# VH/VL binder to a bacterial WGR domain: substitution notes

Target, a WGR domain-containing protein from Bacteria: MRRSYRIYGIKDGGKEQFVTSVSNAADGKQAHQDMKKQGYFDVLRCRDVLGGLRFEYNLITGKKTA

Starting binder, an antibody Fv made of VH and VL: VH: QVQLQESGPGLVKPSETLSLTCTVSGGSIKNPKLYWGWIRQPPGKGLEWIGSIDYSGRTYYNPSLKSRVTISVDTSKNQFSLKMNSMTAADTAVYYCARLRKIQLNLGKPNYIIPIEYWGQGTLVTVSS VL: QSALTQPPSVSGAPGQRVAISCTGSSANIGDDNNAHWYQQLPRTAPKLLIYGTSNRPSGVPDRFSGSQSGTSASLVITGLQPEDEADYFCQSSDRSLTRVVFGTGTKVTVL

The predicted pose of the binder on its target:
Amino acid sequence: MRRSYRIYGIKDGGKEQFVTSVSNAADGKQAHQDMKKQGYFDVLRCRDVLGGLRFEYNLITGKKTA
Amino acid sequence: QVQLQESGPGLVKPSETLSLTCTVSGGSIKNPKLYWGWIRQPPGKGLEWIGSIDYSGRTYYNPSLKSRVTISVDTSKNQFSLKMNSMTAADTAVYYCARLRKIQLNLGKPNYIIPIEYWGQGTLVTVSS
Amino acid sequence: QSALTQPPSVSGAPGQRVAISCTGSSANIGDDNNAHWYQQLPRTAPKLLIYGTSNRPSGVPDRFSGSQSGTSASLVITGLQPEDEADYFCQSSDRSLTRVVFGTGTKVTVL
Repeated sequence: MRRSYRIYGIKDGGKEQFVTSVSNAADGKQAHQDMKKQGYFDVLRCRDVLGGLRFEYNLITGKKTA
Repeated sequence: QVQLQESGPGLVKPSETLSLTCTVSGGSIKNPKLYWGWIRQPPGKGLEWIGSIDYSGRTYYNPSLKSRVTISVDTSKNQFSLKMNSMTAADTAVYYCARLRKIQLNLGKPNYIIPIEYWGQGTLVTVSS
Repeated sequence: QSALTQPPSVSGAPGQRVAISCTGSSANIGDDNNAHWYQQLPRTAPKLLIYGTSNRPSGVPDRFSGSQSGTSASLVITGLQPEDEADYFCQSSDRSLTRVVFGTGTKVTVL
């Protein structure tokens, strides 16, 4: 079974907003770069399909925060 | 949540200097995607952008006001400020501080926008002798 | 610099559609420059309604929509409700993003 991950953005510590689904590391890296370039969101959050938190990045500092 | 609050005198005499401060809570001024602005609105009239300052201290001013406006930032207090010299009755208005965000709409092009995301509640400044 | 031009007022009955235009020049509304819209309820600060021509921030109902063609942008309110009675302003920037330009404002009246 292919794994699917959901990418969310968070702005101003608010509710997470769905951005895209990714199924491999390359698409995940591209989503990260795109969100950082766009500049709308402050945090990138990745969840598995069951809603489990996989990781979080601060898009301003570049630091992984979870 | 992010909140912006203006503070300063509500009454200014003609020819004197207006000084206003905006205190930012729920978020940091030090963010390279953000700009911090001042906008005013005369009673019953439209909106006029006064100027903005970015996280590095670079300022941008409305050309019609530039000669008498100074905007500054104090990151240690999470505040930014407006000074406007030579006030006249025509400067009577509600003054808003604001947060703007630089967004790239199309990642393949230099297509940038700077919408105003949040406004302070506004403070009325009356210029009267 | 010149403000963006909006009609002074528009009106409609509850449930109807109203449209507000915002006209600029190629320097502030065009292929690479997008309009934003603000709602100002009576005696309150403006609030972001639409950004980048057509994007709604979280919490803005989908009965508000925006579009852009040539040097003109449009805000449309469908299903007009009494609480939509407010002033509406468009905003853009110059091509260099060094200043902010507002529209002249439109009062929406719900009949």

The binding effects described on this page come from computation, as do the structures; nothing here has been measured at the bench. Binder residues are numbered sequentially along each chain as shown, not by an antibody scheme.

The site on the target combines a helix end (D34 to Q38), the loop after it (G39, Y40), the strand residue D42, and the loop residues K11, D12 and I60. Acids and lysines sit close together here. In the starting model, CDR-H3 of VH does most of the work. R99 forms a salt bridge with target D12, R101 pairs with D42, and E117 pairs with K11. I103 packs on Y40, and L107 lies against D34, K37 and Q38. CDR-H1 adds N31 on I60 and K33 on G39, while framework residues V2 of VH and Y51 of VL touch D12 and Y40. The starting binder is the first parent sequence, and each variant below is compared with the parent sequence of its moment.

1. This variant carries two VH substitutions: P to V at position 32 in CDR-H1, and I to H at position 103 in CDR-H3. P32 only grazes target I60, whereas I103 packs on Y40. The pair is predicted to be strongly harmful, and the parent sequence stands. The model no longer settles on a reliable placement, so new contacts cannot be read. Losing the greasy contact with Y40 may contribute, but the two changes are not separated.

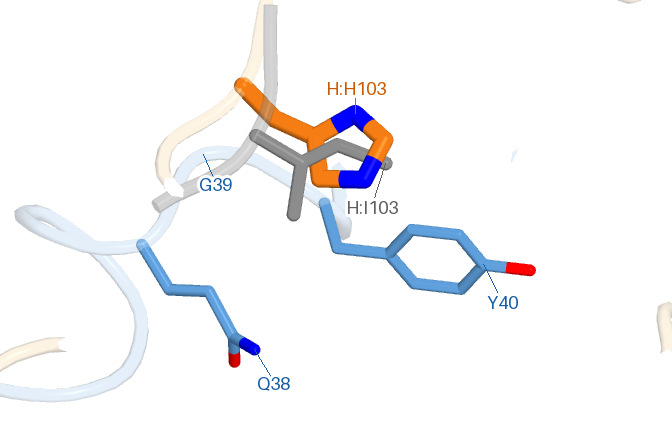
Close-up of I to H at VH position 103, with the old side chain in gray, the new one in orange and target residues Q38, G39 and Y40 in blue. Each close-up shows one of several predicted models, with close polar atoms joined by dashes; the discussion ignores those that don't recur across predictions.

2. Two CDR-H3 substitutions come together: Q to N at position 104 and L to W at position 107. Q104 bonds to target Q38 backbone to backbone, and L107 packs on D34, K37 and Q38. The predicted effect is negative, and the parent sequence is kept. Placement becomes uncertain. Tryptophan may be too bulky for the space leucine fills, though the asparagine could equally be at fault.

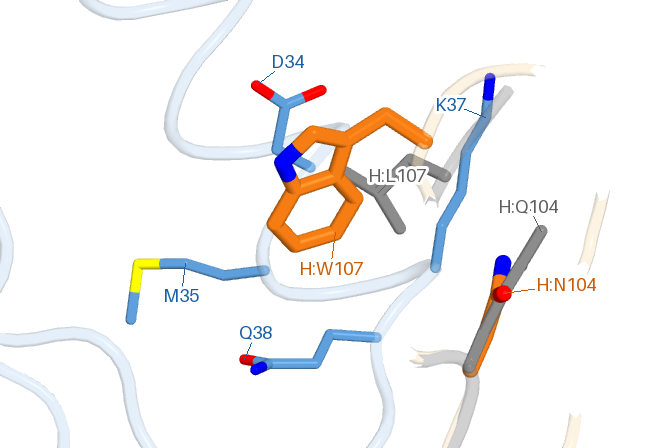
Close-up of L to W at position 107 and Q to N at position 104 in VH, with target D34, M35, K37 and Q38.

3. In CDR-L2 of VL, S to K at position 58 replaces a small residue that makes only slight contact with target Q17. This substitution is predicted to be damaging, so the parent sequence is unchanged. The lysine has no dependable position in the model. A long, charged side chain may simply be unwelcome where a small one sufficed, but the contacts do not settle it.

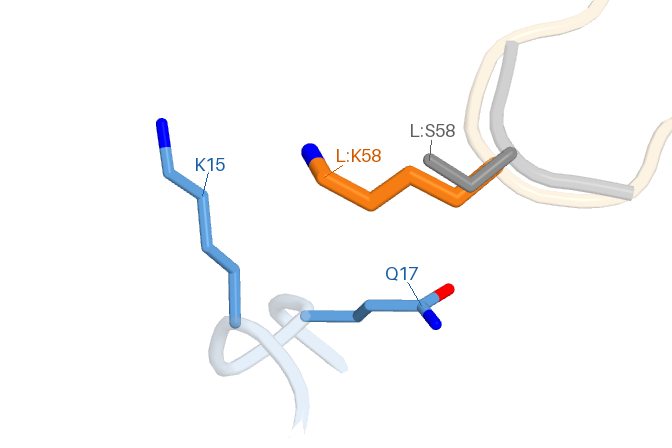
Close-up of S to K at VL position 58, with target K15 and Q17.

4. N to S at position 31 in CDR-H1 is combined with I to L at position 103 in CDR-H3, both in VH. N31 packs on target I60, and I103 on Y40. Together they are predicted to be severely damaging; the parent sequence remains. No trustworthy arrangement of the new side chains emerges. Serine is smaller than asparagine and may cover I60 less well, yet the share of each change is unknown.

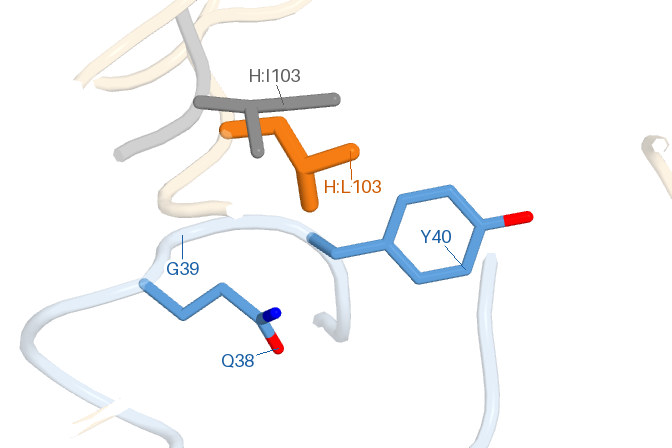
Close-up of I to L at VH position 103, laid onto the earlier design's pose, with target Q38, G39 and Y40.

5. K to H at position 33 in CDR-H1 is paired with D to Q at position 54 in CDR-H2. In VH, K33 packs on target G39, while D54 has no lasting contact with the target. The pair is predicted to be advantageous and is carried forward as the new parent sequence. H33 still packs on G39, and Q54 still touches nothing steadily. The contacts therefore do not explain the gain, and it cannot be assigned to either substitution.

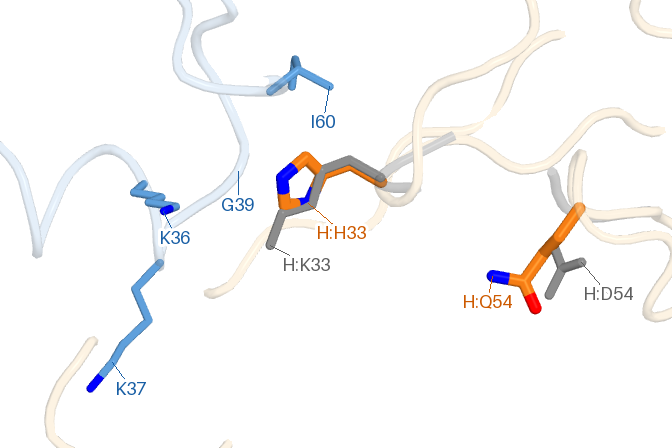
Close-up of K to H at position 33 and D to Q at position 54 in VH, with target K36, K37, G39 and I60.

6. Y to T at position 118, late in CDR-H3 of VH, changes a residue that both hydrogen-bonds to target D12 and packs against it. The predicted effect is negative, and the parent sequence holds. T118 makes no steady contact with the target. Threonine is much smaller and lacks the aromatic ring, which probably explains the lost contact with D12.

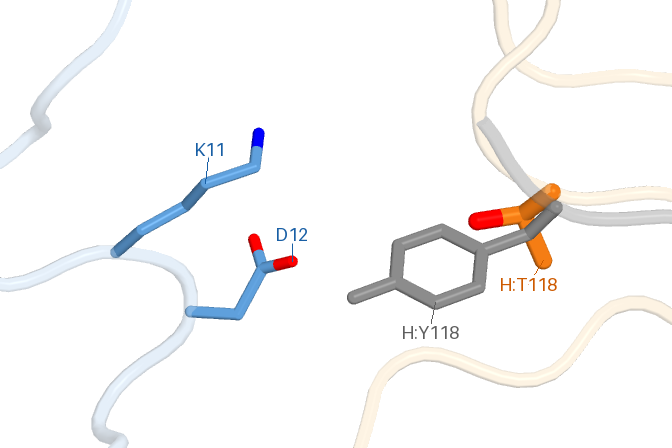
Close-up of Y to T at VH position 118, with target K11 and D12.

7. P to M at position 32 in CDR-H1 of VH again alters the residue that grazes target I60. This variant is predicted to be harmless, with no meaningful change either way, and it is not carried forward. M32 has no stable contact with the target. Since proline offered so little there, little seems to be lost.

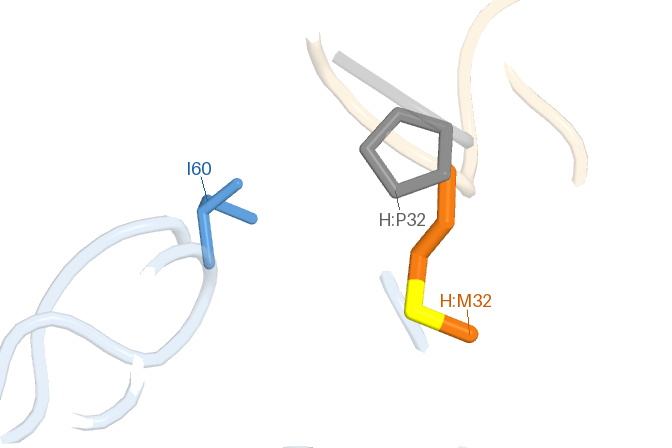
Close-up of P to M at VH position 32, with target I60.

8. Two CDR-H3 substitutions are joined: K to Y at position 102 and L to E at position 107. K102 brushes target Q38 and G39, while L107 packs on D34, K37 and Q38. The combination is predicted to be very harmful, and the parent sequence is retained. The pose is unreliable. Glutamate could meet repulsion from D34 and gives up leucine's greasy surface, but tyrosine at 102 may also matter.

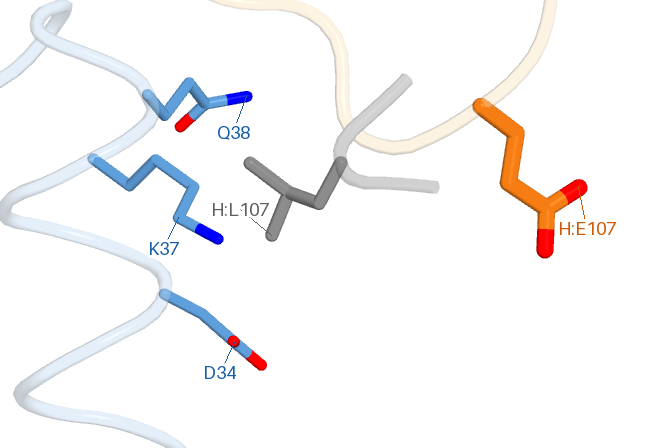
Close-up of L to E at VH position 107, laid onto the earlier design's pose, with target D34, K37 and Q38.

9. R to H at position 101 and Q to N at position 104 both fall in CDR-H3 of VH. R101 forms salt bridges with target D12 and D42, hydrogen-bonds to the backbone of G39 and Y40, and packs on Y40. Q104 bonds to Q38 through its backbone and packs on K37. The pair is predicted to be highly damaging, leaving the parent sequence in place. The model loses confidence in the pose. Histidine is shorter and less reliably charged, so weaker pairing with the two acids is a plausible cause, though not an isolated one.

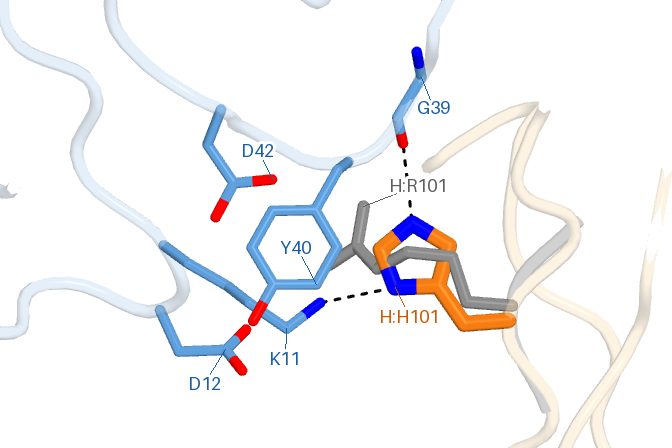
Close-up of R to H at VH position 101, with target K11, D12, G39, Y40 and D42.

10. P to K at position 32 in CDR-H1 is tried with Y to W at position 118 in CDR-H3. In VH, P32 grazes target I60; Y118 hydrogen-bonds to D12 and packs on it. The predicted effect is strongly negative, and the parent sequence stays. K32 finds no steady partner, W118 only skims D12, and L107 no longer packs on K37. Tryptophan keeps an aromatic ring but lacks tyrosine's hydroxyl, which may weaken the D12 contact; the role of K32 remains open.

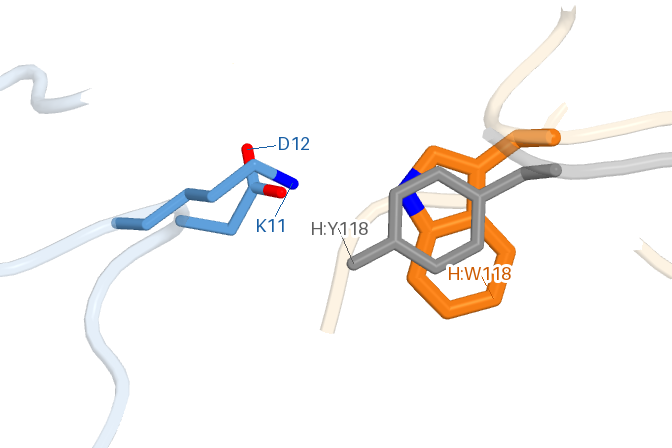
Close-up of Y to W at VH position 118, with target K11 and D12.

11. K to L at position 102 in CDR-H3 of VH replaces a residue in slight contact with target Q38 and G39. It is predicted to be harmful, and the parent sequence is kept. L102 makes the same slight contact, but L107 no longer packs on K37. Giving up a charged, water-friendly side chain for a greasy one may be costly here, although the contacts offer only a partial explanation.

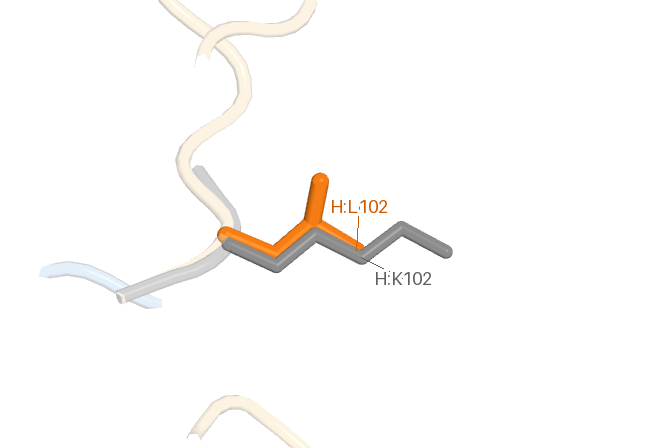
Close-up of K to L at VH position 102, where no target residue is close enough to be drawn.

12. L to G at position 107 and E to V at position 117 are made together in CDR-H3 of VH. L107 packs on target D34, K37 and Q38, while E117 forms a salt bridge with K11 despite lying near the like-charged D12. This variant is predicted to be severely harmful; the parent sequence persists. Its pose is not dependable. Glycine has no side chain to pack and valine no charge to pair with K11, so either loss could contribute.

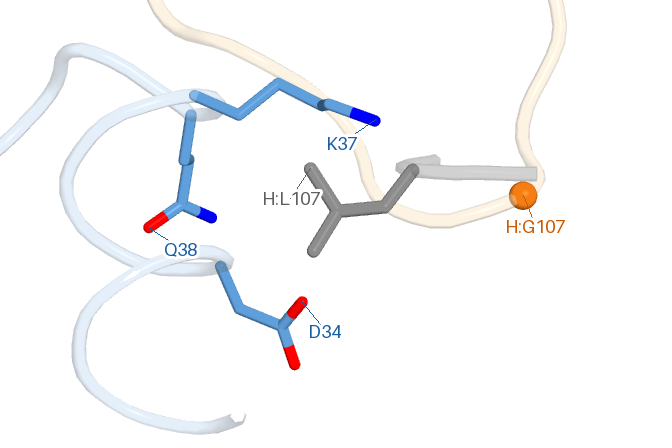
Close-up of L to G at VH position 107, laid onto the earlier design's pose, with target D34, K37 and Q38.

13. N to Y at position 31 in CDR-H1 of VH stands alone, changing the residue that packs on target I60. The substitution is predicted to be extremely damaging, and the parent sequence is unchanged. Y31 has no clear resting place in the model. Its much larger ring may not fit where asparagine does.

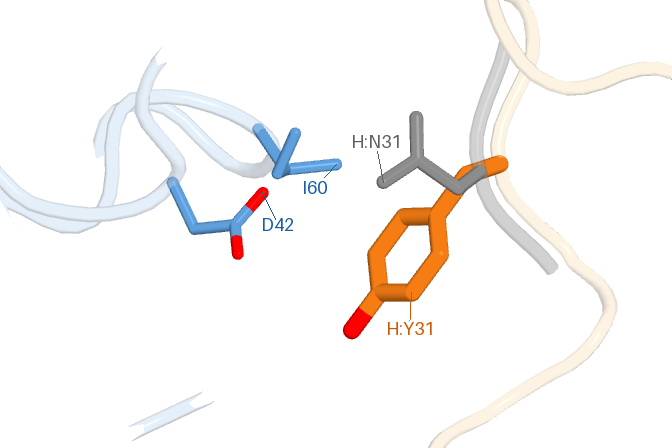
Close-up of N to Y at VH position 31, with target D42 and I60.

14. P to V at position 32 in CDR-H1 is combined with G to K at position 108 in CDR-H3. In VH, P32 grazes target I60 and G108 has no steady contact. The pair is predicted to be helpful and becomes the new parent sequence. Neither V32 nor K108 gains a steady contact, and Y118 even stops packing on D12. The contacts leave the improvement unexplained, and credit cannot be divided.

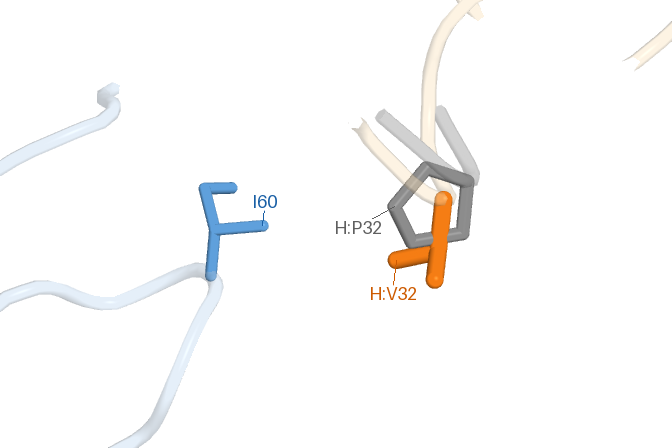
Close-up of P to V at VH position 32, with target I60.

15. I to P at position 103 and L to F at position 107 are both in CDR-H3 of VH. I103 now makes only light contact with target Q38 and Y40; L107 packs on D34, K37 and Q38. Together they are predicted to be profoundly harmful, and the parent sequence survives. No placement can be trusted. Proline's rigidity may disturb the loop, and phenylalanine is bulkier than leucine, but the effects are not separated.

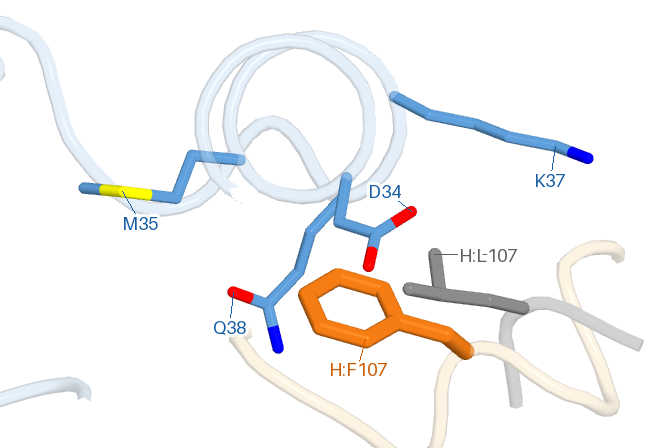
Close-up of L to F at VH position 107, laid onto the earlier design's pose, with target D34, M35, K37 and Q38.

16. I to H at position 103 in CDR-H3 of VH returns, now alone and on the current parent sequence, where I103 lightly touches target Q38 and Y40. The predicted effect is positive, and the variant becomes the parent sequence. H103 packs on G39 and Y40. Q104 now packs on Q38, Y112 hydrogen-bonds to the backbone of K37, and VL Y51 hydrogen-bonds to Y40, while L107 gives up K37. A polar aromatic ring probably suits Y40 better in this setting; why the same substitution failed in the first variant is not resolved.

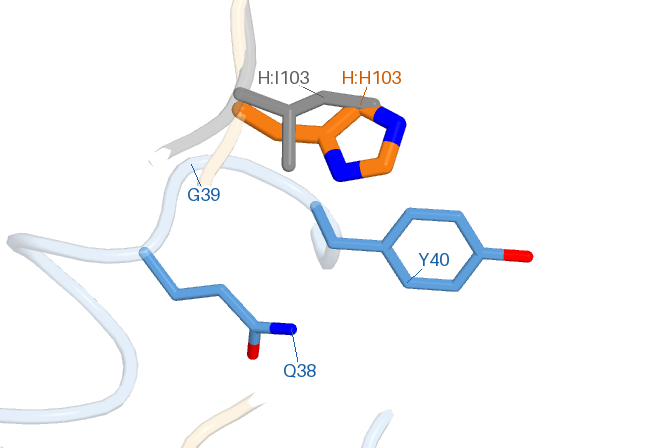
Close-up of I to H at VH position 103, with target Q38, G39 and Y40.

The best design overall is this last variant. It differs from the starting binder by five VH substitutions (P32V, K33H, D54Q, I103H and G108K) and is predicted to bind far better.

Best design, VH and VL: VH: QVQLQESGPGLVKPSETLSLTCTVSGGSIKNVHLYWGWIRQPPGKGLEWIGSIQYSGRTYYNPSLKSRVTISVDTSKNQFSLKMNSMTAADTAVYYCARLRKHQLNLKKPNYIIPIEYWGQGTLVTVSS VL: QSALTQPPSVSGAPGQRVAISCTGSSANIGDDNNAHWYQQLPRTAPKLLIYGTSNRPSGVPDRFSGSQSGTSASLVITGLQPEDEADYFCQSSDRSLTRVVFGTGTKVTVL

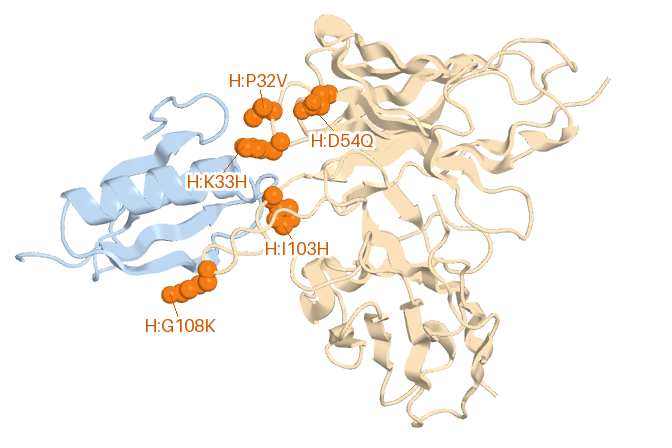
The whole final complex, with the target in pale blue, the binder in pale orange and the side chains that differ from the start as orange spheres.

**What this target wants from a binder**

The predictions favor a CDR-H3 that matches the target's mixed charges. Arginines at VH 99 and 101 face D12 and D42, and an acid at 117 faces K11. Position 99 is never varied, and 101 and 117 change only alongside other residues, so their importance is inferred. Leucine at 107 looks well sized for the helix end: W, E, G and F all coincide with losses, though always in pairs. Keeping Q at 104 is sensible on similar, equally shared evidence.

Single substitutions speak more directly. They favor tyrosine at 118 over threonine near D12, asparagine at 31 over tyrosine against I60, lysine at 102 over leucine, and a small serine at VL 58 over lysine. Histidine at 103 suits G39 and Y40 in the final background, but its value depends on context. Position 32 is more permissive: methionine is neutral, and valine appears in a helpful pair. What to avoid is oversized side chains at 31, loss of the aromatic hydroxyl group at 118, and casual changes to the charged or greasy contacts of CDR-H3.